# Fitting a minibinder to a Leucobacter Fe-S oxidoreductase

This site on an Fe-S oxidoreductase from Leucobacter posed a mixed chemical problem. Exposed leucines lay among acidic side chains and small polar groups, so a binder had to cover hydrophobic surface while accommodating neighbours that interact well with water.

Target sequence: MQLGTRWRVGQPPHASVPGALLPLIAAAERQHPEASAWTLTWLEGRPRCALDDLLLVTLDGTESLRASADAPDEDDDDWLS

Starting 65-residue minibinder: SKKKAILKLLESFLKAGVITEDQLKEFKKVRGKKEMVKFLFKIRDNFKKNGYSTHLKILINYVRN

The two are predicted to dock like this:
């Protein structure tokens, strides 16, 4: 199923995960021992690995996954007309 | 384009029954970043109840960046 690839923290990453991301994934798991699961999505042919709702790991590096549900809810729901 | 990339992913969610054909038709009419964020927020319950909340958050982040 191509809707998303998921695996649990502590398991080997799914075979479809590019090898270049593996060190970043390992580092992210060390940073966030409370995290539970990874989600892999492909956009524009580029992989995006989210650790819960905390971090987004890409070939360009690691960034904080903006709290998209929090920010869009607070701004878009209240201010959409 | 980002819209084209999102379209491909939403077509997969349509085939899986996560979103409806009417929602995909509405997506095709969306123009602009702000309107795309509004659209993705509007359909969030479809993703949440089918277990795909994280995919939607990835899409919103993708649109905003």

Initially, the binder's fourth helix lay across the target's strands, with its first and third helices making flanking contacts. Each mutant was made from the working design, the best binder up to that point. All structures and outcomes here were computed, not measured.

## 1. Positions 5 and 51

Valine in place of Ala5 in the first helix, with aspartate in place of Gly51 in a loop, was predicted to be tolerated. Val5 rested against the target's Glu44, and Asp51 made a backbone hydrogen bond with its Arg6, but binder Asn61 lost contact with target Leu65. With no net gain, neither edit was kept.

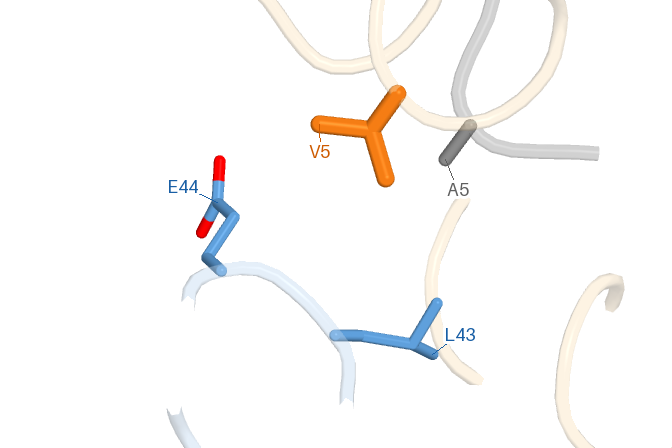
Valine (orange) in place of Ala5 (gray), with target Leu43 and Glu44 (blue). These views use one predicted model apiece and draw its polar contacts as dashes; the text counts only contacts that most of the models share.

## 2. Position 57

Leucine in place of Lys57, in the fourth helix, came out ahead in the prediction and entered the working design. The salt bridge to target Asp53 disappeared, but leucine still touched Asp53 and Ala69 and added Leu65 and Ser68. Binder Asn61 and Arg64 also gained contacts with Ser68. The broader packing apparently outweighed the charge pair.

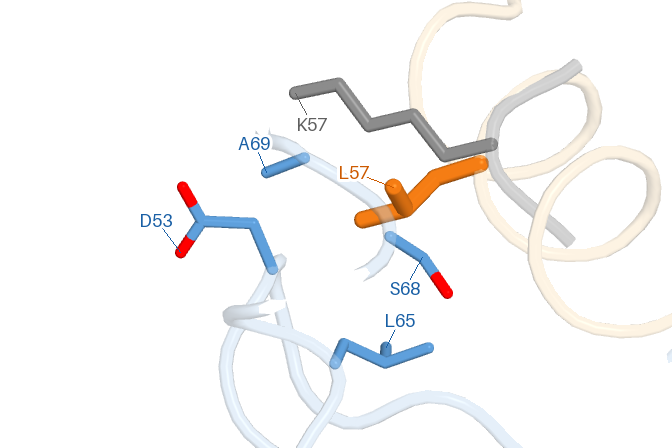
Leucine in place of Lys57, with target Asp53, Leu65, Ser68 and Ala69.

## 3. Positions 38 and 62

Glutamine in place of Lys38 in the third helix, with glutamate in place of Tyr62 in the fourth, was predicted to be damaging. Gln38 only grazed target Pro72, which lysine had lain against. Glu62 formed a salt bridge with target Arg48 but gave up tyrosine's packing and hydrogen bond with Glu44. Either loss could have been responsible.

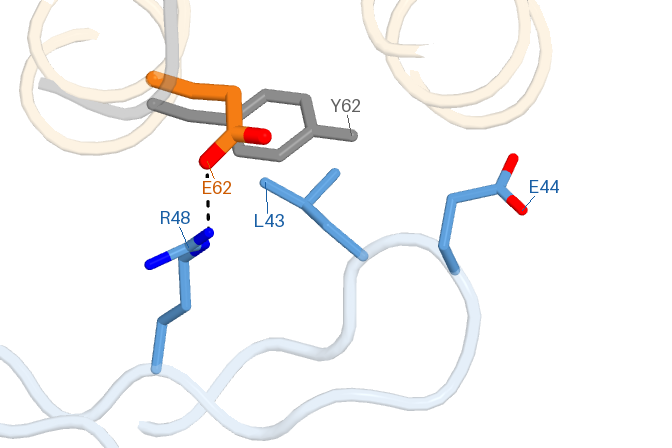
Glutamate in place of Tyr62, with target Leu43, Glu44 and Arg48.

## 4. Positions 57 and 58

With isoleucine in place of Leu57 and leucine in place of Ile58, the mutant came out behind in the prediction. Position 57 lost the target's Ser68 and Ala69, and position 58 lost its Arg48. Since the two side chains are isomers, this stretch of helix seemed sensitive to where they branched.

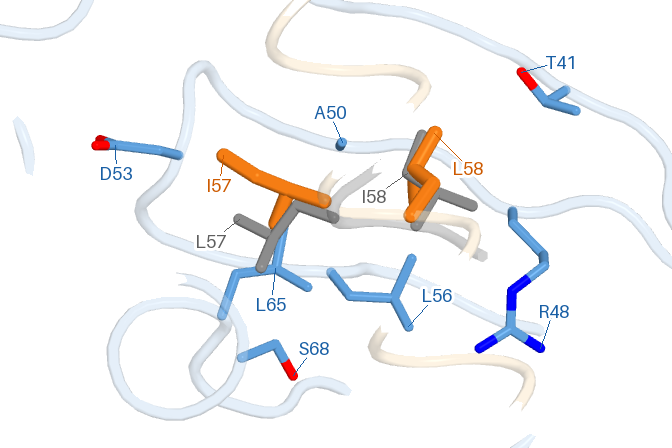
Isoleucine in place of Leu57 and leucine in place of Ile58, with target residues including Thr41, Arg48, Asp53 and Ser68.

## 5. Positions 54 and 55

Isoleucine in place of Thr54 and glutamine in place of His55, early in the fourth helix, were together predicted to be advantageous, and both were kept. Ile54 retained target Thr39 and added Asp53. Gln55 also touched Thr39 but lacked histidine's hydrogen bond to the target's Leu3 backbone. The extra packing may have helped, though neither edit was tested alone.

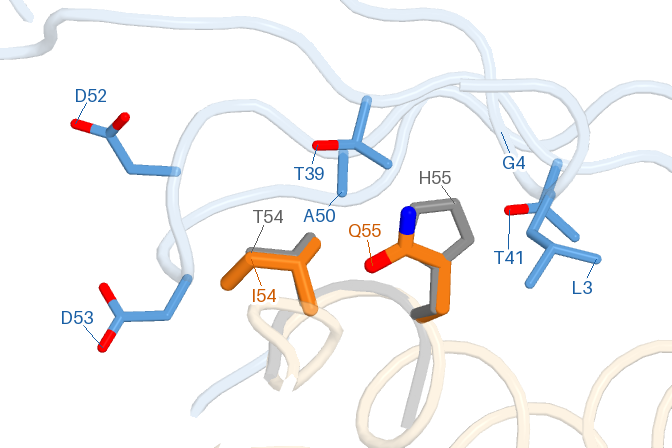
Isoleucine in place of Thr54 and glutamine in place of His55, with target residues including Leu3, Thr39 and Asp53.

## 6. Positions 61 and 64

Serine in place of Asn61 and lysine in place of Arg64, late in the same helix, came out behind in the prediction. Serine kept the hydrogen bond to target Glu63 but lost Ser68 and Leu65. Arginine had bonded to the target backbone at Ala67, Ser68 and Asp70, whereas lysine bonded only at Ala67, plausibly because its amine cannot span what a guanidinium group can.

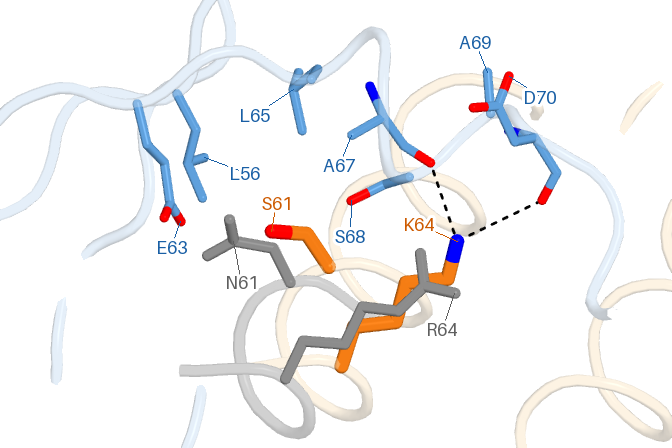
Serine in place of Asn61 and lysine in place of Arg64, with target residues including Glu63, Ala67, Ser68 and Asp70.

## 7. Positions 13 and 58

Aspartate in place of Phe13 in the first helix, with tryptophan in place of Ile58, was predicted to be severely damaging. Phe13 had covered target Leu3, and Ile58 had sat against Thr41, Arg48 and Ala50. The mutant could not be placed reliably on the target, so a charge facing leucine and an oversized ring over the strands remained only possible causes.

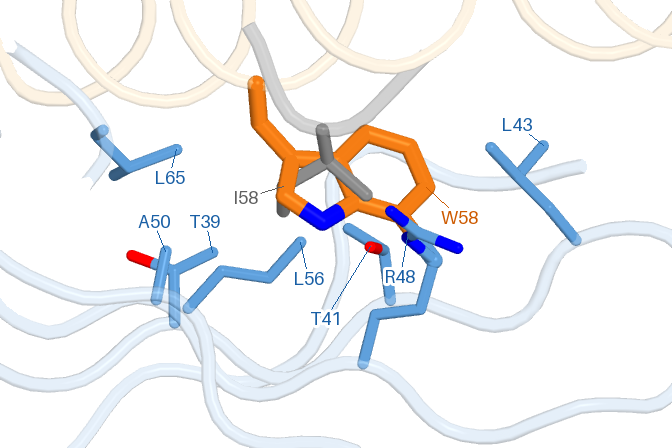
Tryptophan in place of Ile58, with target residues including Thr41, Arg48 and Ala50.

## 8. Position 61

Threonine in place of Asn61 came out behind in the prediction. It preserved contact with target Leu65 and the hydrogen bond to Ser68, but not the bond to Glu63, perhaps for lack of reach. Binder Asn65 picked up Glu63, apparently without compensating.

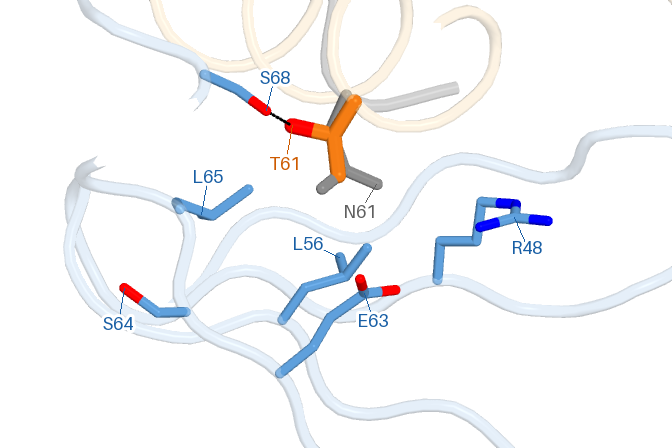
Threonine in place of Asn61, with target residues including Glu63, Leu65 and Ser68.

## 9. Position 55

Tryptophan in place of Gln55 fell far behind in the prediction. Where glutamine had touched target Thr39, tryptophan also spread over Leu3, Gly4, Arg6 and Thr41, hydrogen bonding to Thr41 and the Leu3 backbone. Farther along, however, binder Asn61 and Arg64 lost contacts with target Ser68. Accommodating the ring may have shifted the helix.

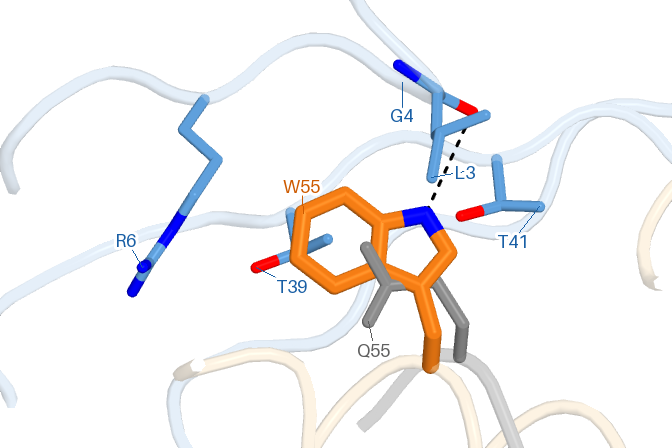
Tryptophan in place of Gln55, with target Leu3, Gly4, Arg6, Thr39 and Thr41.

## 10. Position 9

Glutamine in place of Leu9, in the first helix, was predicted to be advantageous and was carried forward. Leucine had only brushed target Thr41 and Leu43. Glutamine lay against Leu43 and hydrogen bonded to the Trp42 backbone, suggesting that its amide satisfied an exposed polar group on that strand. Binder Gln55 also gained a bond to the target's Leu3 backbone.

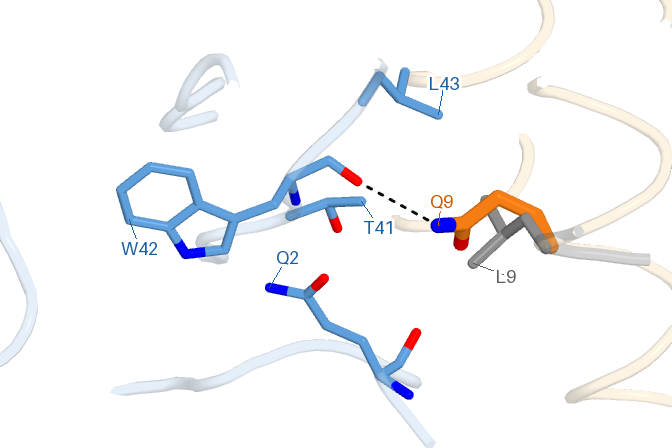
Glutamine in place of Leu9, with target Gln2, Thr41, Trp42 and Leu43.

## 11. Position 16

Phenylalanine in place of Ala16, farther along the first helix, came out level in the prediction and was not kept. Alanine had scarcely reached target Met1 and Leu3, while the ring settled on Leu3. That leucine already had aromatic partners, so another may have been redundant.

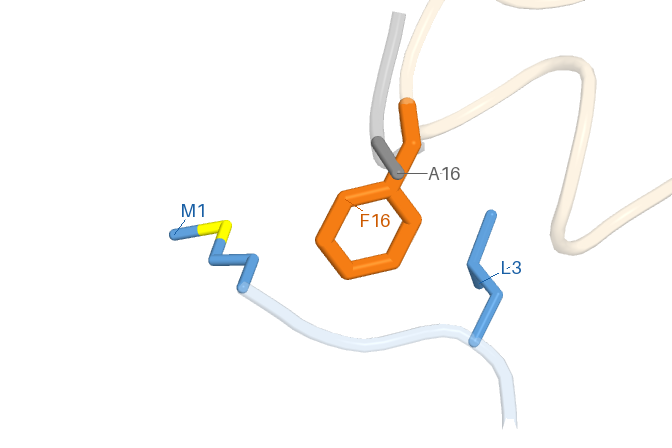
Phenylalanine in place of Ala16, with target Met1 and Leu3.

## 12. Position 65

At the binder's C terminus, tyrosine in place of Asn65 was predicted to be damaging. Asparagine had skimmed target Glu63 and Ser68, and tyrosine skimmed Ala67 and Ser68. These faint contacts did not explain the result.

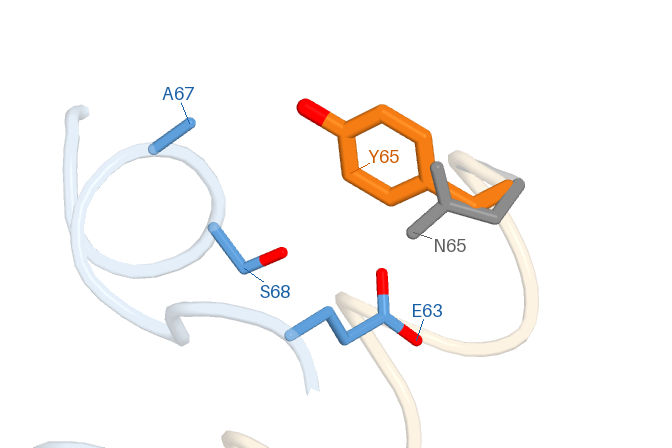
Tyrosine in place of Asn65, with target Glu63, Ala67 and Ser68.

## 13. Positions 57 and 62

The mutant with phenylalanine in place of both Leu57 and Tyr62 came out behind in the prediction. Phe57 lost target Ser68, whose hydrogen bonds with binder Asn61 and Arg64 were also disturbed. Phe62 packed as tyrosine had but, lacking the hydroxyl, lost the bond to target Glu44. The two effects could not be separated.

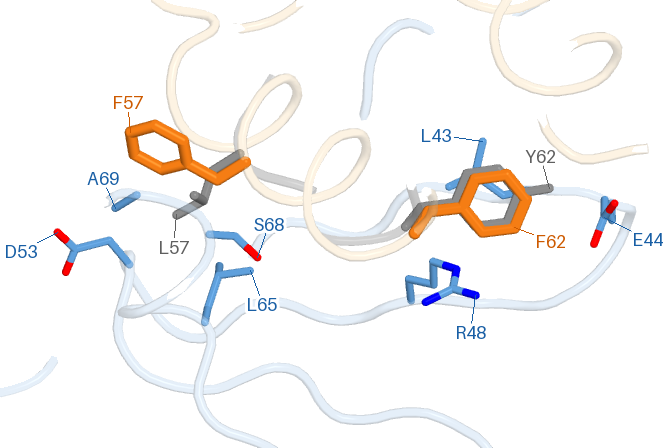
Phenylalanine in place of Leu57 and Tyr62, with target residues including Glu44, Asp53, Leu65 and Ser68.

## 14. Position 57

Tyrosine in place of Leu57 was predicted to be damaging. The ring retained target Leu65, Ser68 and Ala69 but lost Asp53, and binder Asn61 and Arg64 lost their hydrogen bonds to Ser68. An aromatic ring here was probably too bulky for those neighbours to settle.

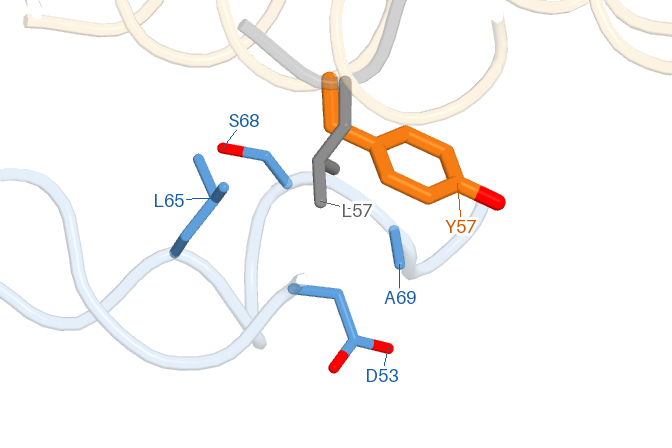
Tyrosine in place of Leu57, with target Asp53, Leu65, Ser68 and Ala69.

## 15. Position 15

In the first helix, phenylalanine in place of Lys15 was predicted to be tolerated, leaving the working design unchanged. Lysine had hardly met target Met1, and phenylalanine found no lasting partner, consistent with a peripheral position.

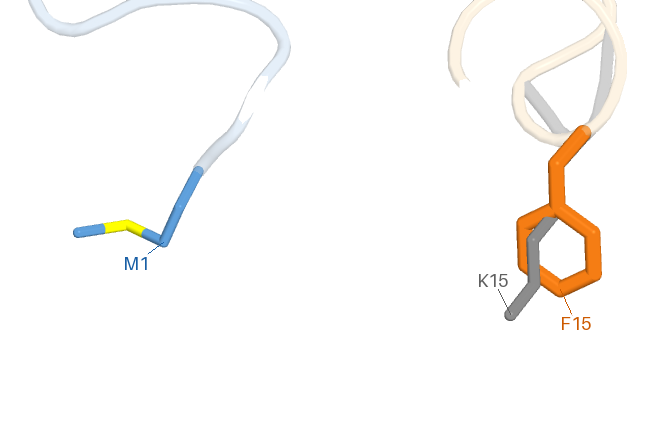
Phenylalanine in place of Lys15, with target Met1.

## 16. Positions 15 and 55

Alanine in place of Lys15, with serine in place of Gln55, came out far behind in the prediction. Ala15 made no persistent contact. Serine lost the bond to the target's Leu3 backbone and merely grazed Gly4, Thr39 and Thr41, while binder Gln9 lost its bond to target Trp42. Given the earlier tolerance at position 15, serine was the likelier cause, though it was not isolated.

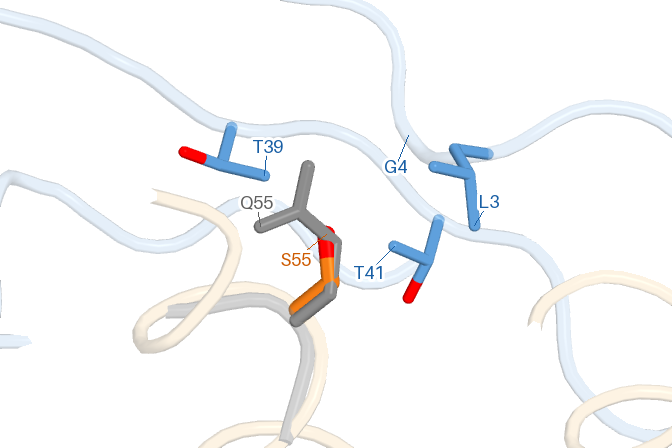
Serine in place of Gln55, with target Leu3, Gly4, Thr39 and Thr41.

## 17. Positions 61 and 62

Histidine in place of Asn61 and arginine in place of Tyr62 came out ahead in the prediction, and both joined the working design. Histidine preserved the hydrogen bonds to target Glu63 and Ser68 while packing against both, as well as Leu56 and Leu65. Arginine stayed on target Leu43 and formed a salt bridge with Glu44, despite lying near the positive Arg48. Either edit, or both, could have supplied the gain.

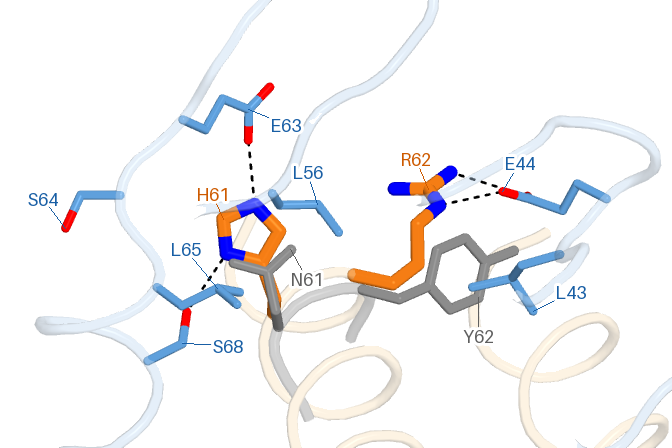
Histidine in place of Asn61 and arginine in place of Tyr62, with target residues including Glu44, Leu56, Glu63 and Ser68.

## 18. Position 9

Leucine in place of Gln9, a reversion, was predicted to be damaging, so glutamine stayed. The bond to the target's Trp42 backbone vanished, leaving only glancing contacts. Binder Ile58 also lost target Thr41, and binder His61 its bond to target Ser68, suggesting that Gln9 helped seat the wider interface.

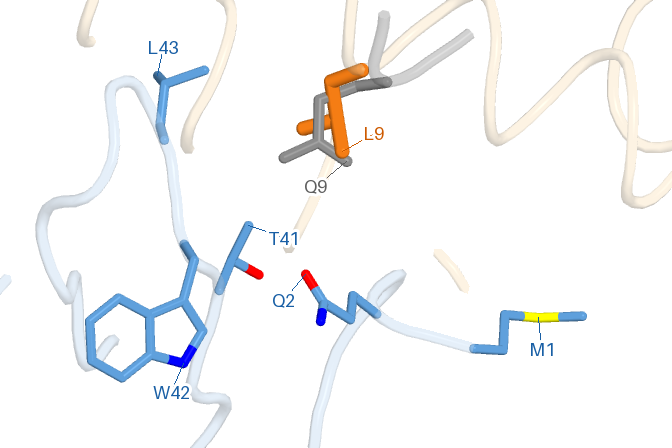
Leucine in place of Gln9, with target residues including Thr41, Trp42 and Leu43.

## What this target wants from a binder

Mutant 17 was the best overall, far ahead of the start in the prediction and with a confidently modelled interface. Its edits gave it Gln9, Ile54, Gln55, Leu57, His61 and Arg62.

Final sequence: SKKKAILKQLESFLKAGVITEDQLKEFKKVRGKKEMVKFLFKIRDNFKKNGYSIQLLILIHRVRN

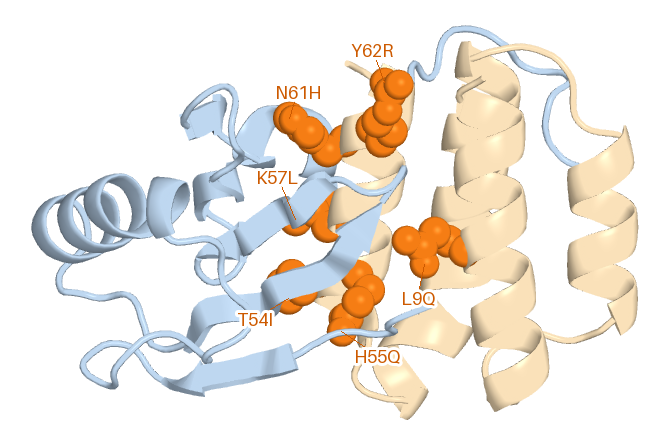
The final complex, with the target pale blue, the binder pale orange and side chains that differ from the start as orange spheres.

The predictions favored an aliphatic centre on the binder's fourth helix: Ile54 by target Thr39 and Asp53, Leu57 reaching from Asp53 to Ala69, and Ile58 over the strands. At the flanks, the binder's aromatic Phe13 and Tyr52 covered target Leu3, while its Lys38 and Phe41 met the target loop around Pro72, though none of these flanking residues was tested alone.

Around that centre, they favored polar side chains long enough to reach the target's backbone: Gln9 to Trp42, Gln55 to Leu3, and Arg64 to Ala67, Ser68 and Asp70. Histidine at 61, bridging target Glu63 and Ser68, was favored in combination with arginine at 62 facing target Glu44.

They disfavored aromatic bulk at 57, tryptophan at 55, tyrosine at 65, leucine at 9 and shorter reach at 61 and probably 55. The pairing of aspartate at 13 with tryptophan at 58 was strongly disfavored. Extra local contact was no guarantee of predicted gain, especially when it cost the hydrogen bonds around the target's Ser68.